The target is a Holliday junction resolvase from Bacillota, possibly a single domain of the protein.

Target sequence: MVEFTIHGELPNLNEIIAVSKKHWSSYSRMKKTYTHLVKLHARNLPKIEQADFEITWYCKDRRQDKDNVIAGQKFIFDGLVDAGVLINDGWSQIGDIKHTFEVDKKNPRVEVRIEEVS

Starting nanobody, numbered sequentially along the chain: QVQLVESGGGSVQAGGSLRLSCAASGNTDDIFAMGWFRQGPGKEREGVASIIPALDKTYYTDSVKGRFTISQDNAKNTIYLQMNSLKPEDTAMYFCAGIVLNLPDFLDPSLYDYWGRGTQVTVSS

A model of the two together, with the target as the first chain:
């Protein structure tokens, strides 16, 4: 079992949509920025062939619906692939994904637990 | 790394305006957020305004809200600070700063990794 923490908040669905409406390159820049952020937090993780994931979202408050918040998982998997932890984010590599939600106004973050499937 | 170069400082009378620019070069893909900080004579460095370029999300210290505007030109990796209705209290060395990691407080200077050399702003009464 492997885990890492991404400090701060990832973009939610509303933010992704708003950025995508601005300019043709705006989403690509957002994806690159947040993929890189996740890669930096995952840089020391071992290679994993297949795993189940538990993602705990520590939100600043409860204003965003949970389905909006979980859109940010896109950048988690993109970052793990870019870091070389996963070879890709397909059905063979990603098993079950569980989402848990907490509030921590002082220390918003995303905690990712990775349970390797042997 | 990352190099940050400020420009646009100078002297103006109270009520005047200035526009600061900060151009980032080097490994700019590493930059998550950028901001403007200032240090007046005998004072500690304080946050003025900051931006997360990927979200176009901005933050301001209370004393400059309504007077200063941070903005960006993504194609040039440049941020700006438009300073209007300047007061003598705004006199300071203004620094551009950048950070590679997401922060809980984007106006806290102790959390920023990269710093420019600064540009002087002097507001006379």
């Amino acid at each position: 079992m492997v885990e890492f923490t991404i400090h701060g908040e990832l973009p939610n669905l509303n933010e992704i949509i708003a950025v995508s409406k601005k300019h043709w390159s705006s989403y690509s820049r957002m994806k690159k920025t947040y993929t890189h952020l996740v890669k930096l937090h995952a840089r020391n993780l071992p290679k994993i062939e297949q795993a189940d994931f538990e993602i705990t979202w520590y939100c600043k408050d409860r204003r965003q619906d949970k389905d909006n918040v979980i859109a940010g998982q896109k950048f988690i998997f993109d970052g793990l692939v870019d870091a070389g932890v996963l070879i890709n984010d397909g059905w063979s590599q990603i098993g079950d994904i569980k989402h848990t939600f907490e509030v921590d106004k002082k220390n918003p973050r995303v905690e990712v637990r990775i349970e390797e499937v042997s | 790394q990352v190099q940050l170069v400020e420009s646009g400082g100078g002297s103006v009378q109270a009520g005047g305006s200035l526009r600061l620019s900060c151009a980032a070069s080097g490994n700019t893909d590493d930059i998550f957020a950028m901001g403007w900080f200032r240090q007046g004579p005998g004072k500690e460095r304080e946050g003025v305004a900051s931006i997360i370029p990927a979200l176009d999300k901005t933050y301001y210290t209370d004393s400059v809200k309504g007077r200063f505007t941070i903005s960006q030109d993504n194609a040039k990796n440049t941020i700006y600070l438009q300073m209007n209705s300047l007061k003598p209290e705004d006199t300071a060395m203004y620094f551009c700063a950048g950070i590679v990691l997401n922060l809980p407080d984007f106006l806290d200077p102790s959390l920023y990794d990269y710093w420019g050399r600064g540009t002087q702003v002097t507001v006379s009464s």

All structures here are computed rather than measured, and every shift in binding reflects how a structure prediction model rates that variant's interface.

The first mutant changes the nanobody's leucine 103 to arginine, in CDR3, and is predicted to stabilize the complex. Neither side chain makes a steady contact with the target. Elsewhere, the nanobody's Gln72 gains a hydrogen bond to the target's Arg29, while its Lys57 loses a salt bridge to the target's Glu15. An exposed position may suit a charged residue better than a greasy one, but the contacts offer no clear explanation. Arg103 is carried forward in the running best.

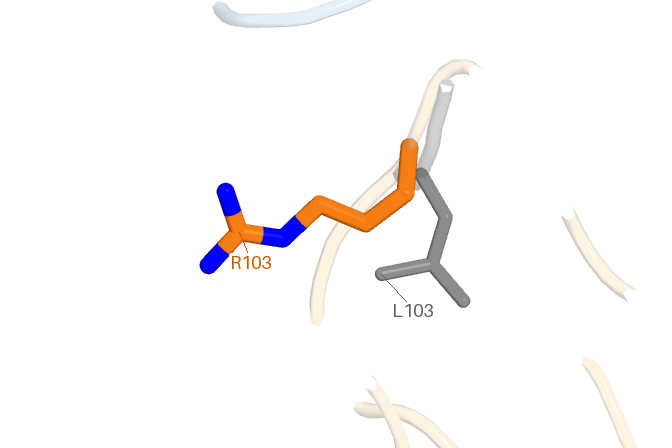
Leucine 103 to arginine, with the old side chain in gray and the new one in orange; target residues are blue in these close-ups, though none is near enough to appear here. These views use one predicted model apiece and draw its polar contacts as dashes; the text goes by what most predictions agree on, which may be fewer bonds.

Next comes isoleucine 52 to arginine, in CDR2, for a large predicted loss. Ile52 only grazes the target's Tyr34, and with arginine there the model cannot place the nanobody reliably. A long, charged side chain may be hard to accommodate where a compact hydrophobic one sat, even one with so little direct contact. Ile52 stays.

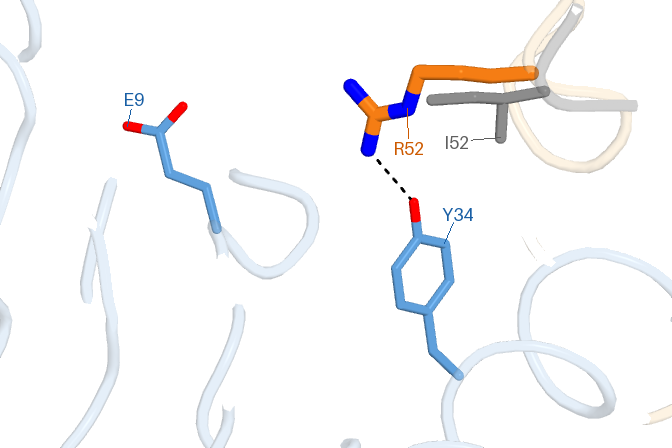
Isoleucine 52 to arginine, with the target's Glu9 and Tyr34.

Changing phenylalanine 32 to leucine in CDR1, threonine 58 to isoleucine in CDR2 and isoleucine 99 to arginine in CDR3 is predicted to boost binding greatly. Phe32 lay across Thr33, Tyr34 and Leu37 on a target helix, whereas the smaller leucine rests against Tyr34 alone. Positions 58 and 99 have no steady target contact before or after.

The rest of the interface adjusts. The nanobody's Lys57 recovers its salt bridge with the target's Glu15, and its Pro104 meets the target's Pro108. Its Asn102 gains a hydrogen bond to the backbone of the target's His7 while slipping off the neighboring Gly8. A smaller residue at 32 may let the loops settle more comfortably, though this mutant cannot divide the credit. All three changes join the running best.

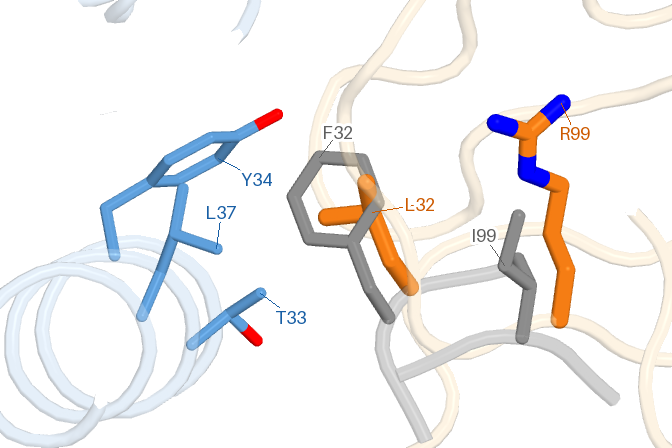
Phenylalanine 32 to leucine and isoleucine 99 to arginine, with the target's Thr33, Tyr34 and Leu37.

The following mutant combines alanine 54 to methionine, leucine 55 to valine and arginine 103 to glutamine, and is predicted to destabilize the complex severely. In the running best, CDR2's Ala54 sits against the target's Met30 and Thr33, and Leu55 nestles among the target's Pro11, Met30 and Tyr34. Arg103 by now leans on the target's His7 and hydrogen bonds to it. The mutant has no dependable binding mode, and any of the changes could be responsible, so none is kept.

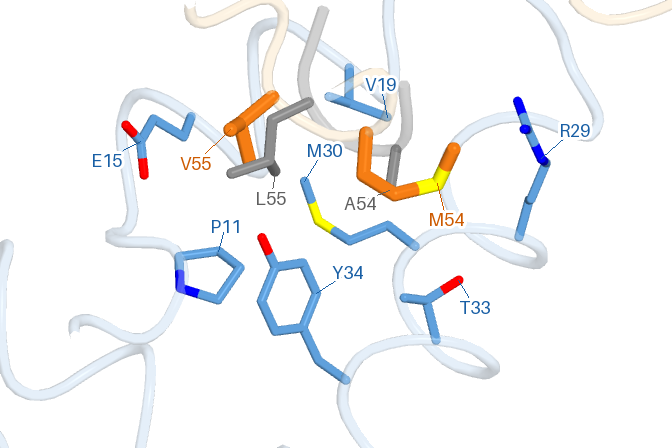
Leucine 55 to valine and alanine 54 to methionine, with target residues including Pro11, Met30, Thr33 and Tyr34.

With aspartate 29 to glutamine, in CDR1, predicted binding is essentially unchanged. Asp29 formed a salt bridge with the target's Lys32 in the starting design, but only brushes it in the running best. Glutamine makes an equally faint contact with the target's His36. The negative charge appears dispensable here, and with nothing gained, Asp29 remains.

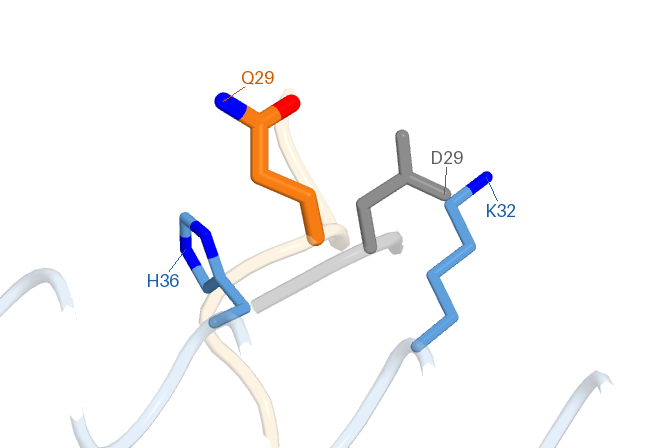
Aspartate 29 to glutamine, with the target's Lys32 and His36.

Asparagine 102 to histidine, in CDR3, brings a steep predicted loss. Asn102 hydrogen bonds to the target's backbone at His7 and Glu9, where a strand runs into a loop, and rests against the target's Leu37. Histidine still bonds to the Glu9 backbone and presses against Glu9 and Tyr34, but gives up the links to His7 and Leu37. The nanobody's Leu32 picks up the Leu37 contact instead.

Plenty of contacts survive, so their geometry probably matters. Asparagine's small amide can both donate and accept hydrogen bonds along an exposed backbone, and a bulkier ring may be unable to match that fit. Asn102 is retained.

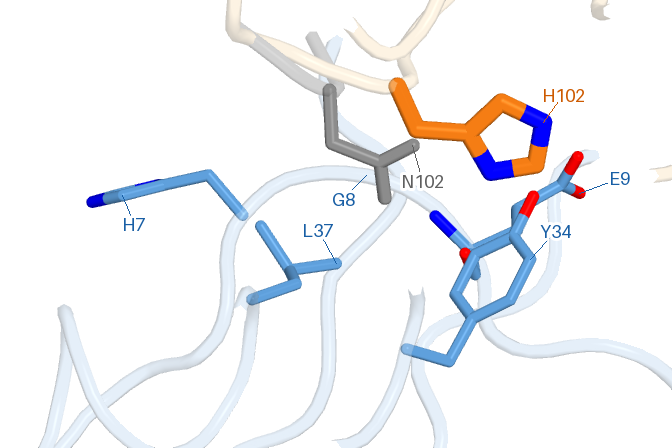
Asparagine 102 to histidine, with the target's His7, Gly8, Glu9, Tyr34 and Leu37.

Alanine 54 to valine, asparagine 102 to tyrosine and arginine 103 to leucine together are predicted to diminish binding sharply. No trustworthy arrangement of the complex emerges. Valine adds branching against the target's helix, tyrosine replaces the amide that bonded to the target's backbone, and leucine cannot supply arginine's hydrogen bond to the target's His7. The histidine result makes position 102 a suspect, but the effects cannot be separated. The running best stands.

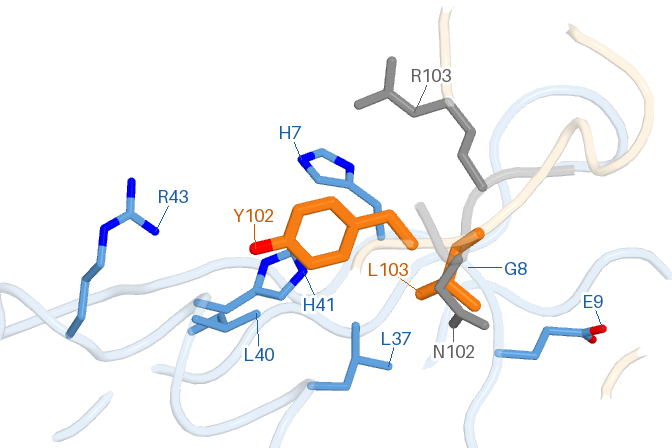
Asparagine 102 to tyrosine and arginine 103 to leucine, with target residues including His7, Gly8, Glu9 and Leu37.

Changing leucine 32 to phenylalanine, the starting residue, is predicted to destabilize the complex. The ring once again spans the target's Thr33, Tyr34 and Leu37, and the nanobody's Asn102 gains a backbone hydrogen bond with the target's Gly8. However, Asn102 loses its bond to the His7 backbone, and the nanobody's Leu55 comes away from the target's Met30. The nanobody's Lys57 also loses its salt bridge to Glu15 and ends up near the target's Lys60, a like charge.

This reversal isolates position 32 and suggests that leucine supplied at least part of the earlier triple mutant's gain. The larger ring touches more of the target, apparently at its neighbors' expense. Leu32 stays.

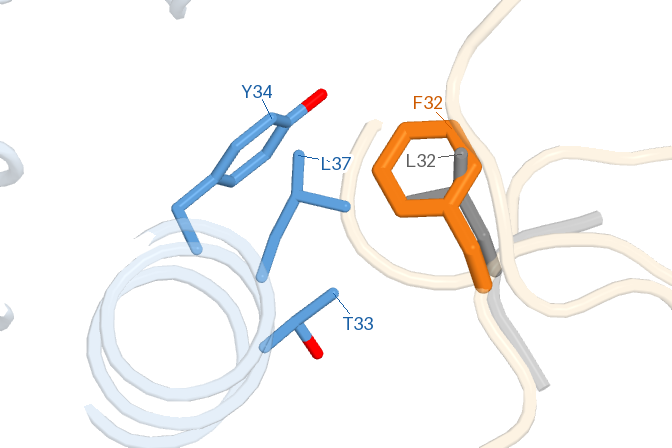
Leucine 32 to phenylalanine, with the target's Thr33, Tyr34 and Leu37.

Aspartate 29 to phenylalanine leaves predicted binding about where it was. The ring lies against the target's His36, replacing aspartate's glancing contact with the target's Lys32. Since acidic, neutral polar and aromatic residues all fare alike, this position probably sits on a forgiving rim of the interface. The change is not adopted.

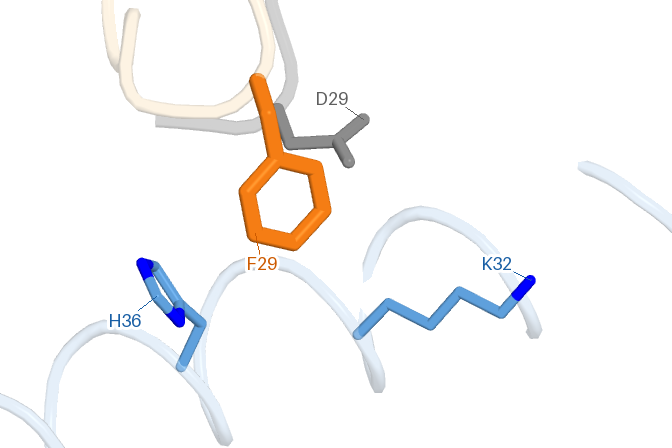
Aspartate 29 to phenylalanine, with the target's Lys32 and His36.

A large predicted loss follows from proline 53 to valine, leucine 55 to glutamate and asparagine 102 to glutamate. The model finds no convincing way to dock this mutant. Pro53 only skims the target's Arg29, though its rigid ring may help shape CDR2. The glutamates put negative charge where Leu55 met a hydrophobic patch and where Asn102 bonded to the backbone of the target's Glu9, itself acidic. Each is a plausible liability, and all three changes are dropped.

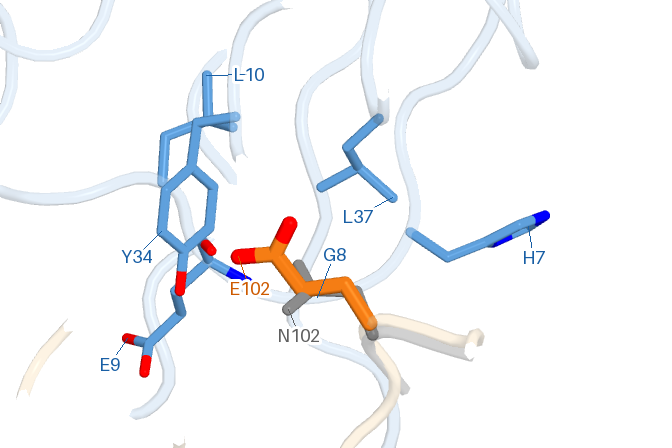
Asparagine 102 to glutamate, with the mutant laid onto the earlier design's pose beside target residues including His7, Glu9 and Leu37.

Another mutant carries aspartate 30 to serine, leucine 32 to methionine and leucine 55 to asparagine. It is predicted to destabilize the complex substantially. In CDR1, Asp30's hydrogen bond to the target's His36 dwindles to a light touch from serine, while methionine spreads over the target's Thr33, Tyr34 and Leu37, much as phenylalanine did. Asn55 only brushes the target's Val19, Lys22, Met30 and Tyr34, and the nanobody's Asn102 picks up contact with the target's Gly8.

Losing both a hydrogen bond and a snug hydrophobic contact could account for the result, although no single change can be blamed. The running best is unchanged.

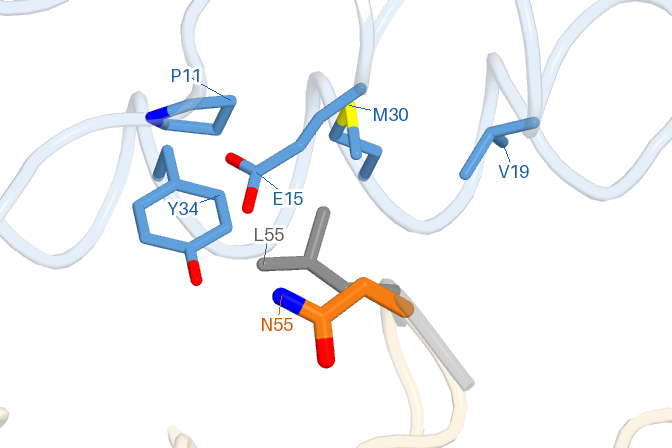
Leucine 55 to asparagine, with the target's Pro11, Glu15, Val19, Met30 and Tyr34.

On its own, alanine 54 to methionine is predicted to diminish binding drastically. Alanine's methyl group fits against the target's Met30 and Thr33, whereas the methionine mutant has no reliable placement. There seems to be little spare room against this helix, even for a flexible hydrophobic chain. This change alone could have sunk the earlier triple mutant that contained it. Ala54 is kept.

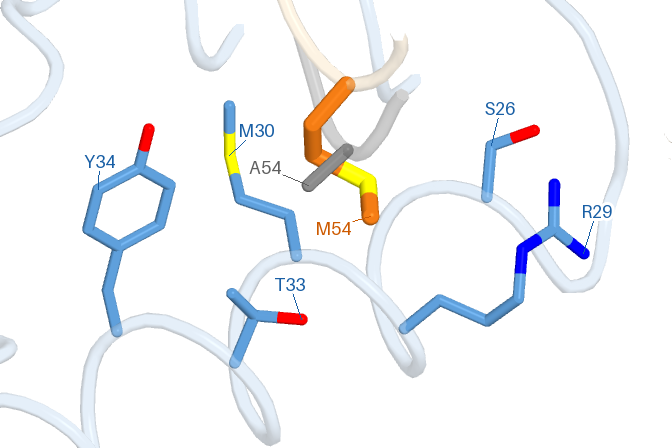
Alanine 54 to methionine, with the target's Ser26, Arg29, Met30, Thr33 and Tyr34.

Leucine 55 to phenylalanine produces a heavy predicted loss. Leucine's fit among the target's Pro11, Met30 and Tyr34 gives way to a complex the model cannot resolve with confidence. Both residues are hydrophobic, so shape is the likely problem, with a broad, flat ring unable to stand in for leucine's branched tip. Leu55 remains.

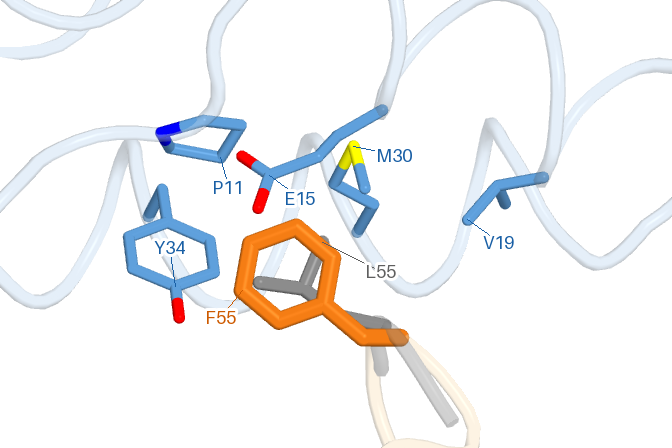
Leucine 55 to phenylalanine, with the target's Pro11, Glu15, Val19, Met30 and Tyr34.

Threonine 28 to isoleucine, aspartate 29 to leucine and proline 104 to tyrosine add up to a predicted loss. Position 28, in CDR1, has no steady target contact with either residue, and Leu29 settles against the target's Lys32. In CDR3, tyrosine fails to keep proline's contact with the target's Pro108. Given how tolerant position 29 has been, losing the proline is a reasonable suspect, but it is not tested alone. None of these changes is carried forward.

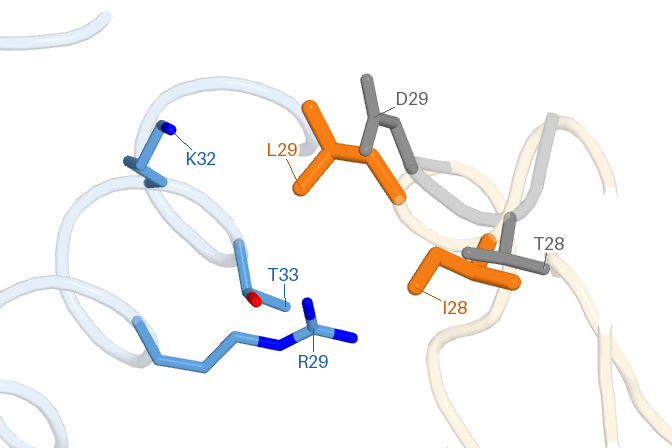
Aspartate 29 to leucine and threonine 28 to isoleucine, with the target's Arg29, Lys32 and Thr33.

The combination of aspartate 30 to histidine, leucine 32 to alanine and alanine 54 to tyrosine is predicted to destabilize the complex badly. The model settles on no credible binding mode. The original residues all meet the same target helix: Asp30 at His36, Leu32 at Tyr34, and Ala54 at Met30 and Thr33. Tyrosine seems unlikely to fit where methionine was not tolerated, though the CDR1 changes may contribute too. The running best holds.

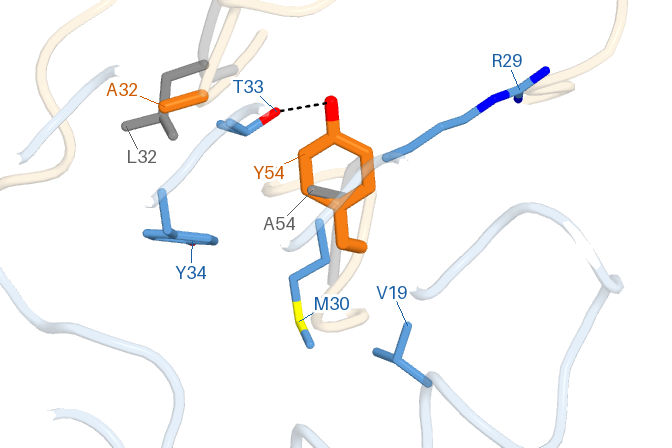
Alanine 54 to tyrosine and leucine 32 to alanine, with the target's Val19, Arg29, Met30, Thr33 and Tyr34.

Leucine 55 to methionine, asparagine 102 to tryptophan and proline 104 to phenylalanine give a large predicted loss. The nanobody's position is again too uncertain for new contacts to be read. Methionine is a fairly conservative substitute, but it arrives with two big rings in CDR3, replacing the residues that engaged the target's backbone and its Pro108. That leaves methionine's own effect unknown, and the mutant is set aside.

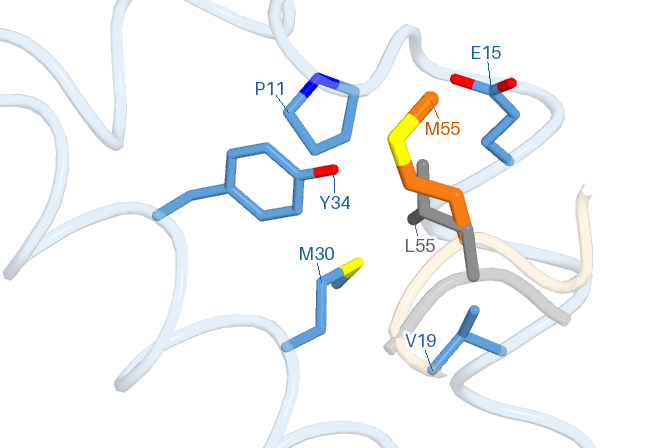
Leucine 55 to methionine, with the mutant laid onto the earlier design's pose beside the target's Pro11, Glu15, Val19, Met30 and Tyr34.

Changing leucine 55 to aspartate is predicted to diminish binding greatly. Aspartate touches the target's Tyr34 and hydrogen bonds to it, but loses leucine's contacts with the target's Pro11 and Met30. The nanobody's Asn102 also gains contact with the target's Gly8. A new hydrogen bond is apparently poor compensation for leaving a hydrophobic patch uncovered and bringing a charge beside it. Leu55 stays.

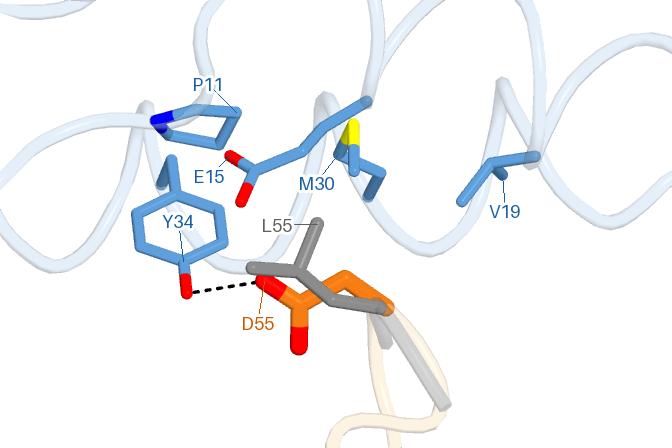
Leucine 55 to aspartate, with the target's Pro11, Glu15, Val19, Met30 and Tyr34.

Leucine 55 to proline is predicted to destabilize the complex severely. No well-defined complex replaces the one in which leucine meets the target's Pro11, Met30 and Tyr34. Proline is nonpolar, but it lacks leucine's reach and restricts the backbone, so it may both vacate the patch and distort CDR2. This change is also discarded.

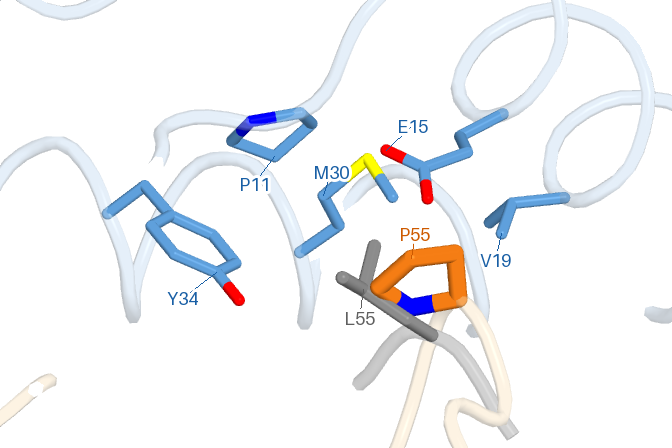
Leucine 55 to proline, with the target's Pro11, Glu15, Val19, Met30 and Tyr34.

The best design overall carries leucine 103 to arginine, phenylalanine 32 to leucine, threonine 58 to isoleucine and isoleucine 99 to arginine. It represents a large predicted gain over the start, with moderate confidence in the modelled interface.

Final nanobody: QVQLVESGGGSVQAGGSLRLSCAASGNTDDILAMGWFRQGPGKEREGVASIIPALDKIYYTDSVKGRFTISQDNAKNTIYLQMNSLKPEDTAMYFCAGRVLNRPDFLDPSLYDYWGRGTQVTVSS

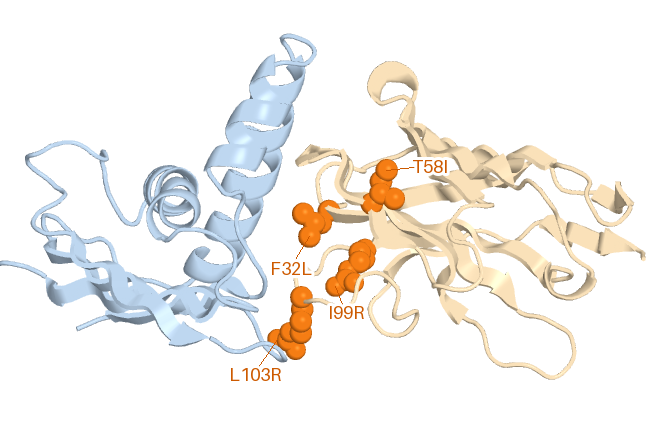
The whole final complex, with the target in pale blue, the nanobody in pale orange and the side chains that differ from the start as orange spheres.

Against this target, the predictions favor a close fit of modestly sized side chains. Around the target's Met30, Thr33 and Tyr34, they favor a tiny residue at nanobody position 54, leucine at 55, and leucine over phenylalanine at 32. In CDR3, they favor asparagine at 102, whose small amide suits the target's backbone at His7 and Glu9. Arg103 and Pro104 support it by meeting the target's His7 and Pro108.

The favored design also keeps a set of polar contacts whose individual worth is untested. The nanobody's Asp56 and Lys57 form salt bridges with the target's Lys22 and Glu15, and its Asp30 and framework Asn74 hydrogen bond to the target's His36 and Arg29. Position 29 of the nanobody appears free to vary. The predictions argue against arginine at 52, added bulk at 54 or 102, and a charged, aromatic or proline residue at 55, even when the substitution offers a new contact.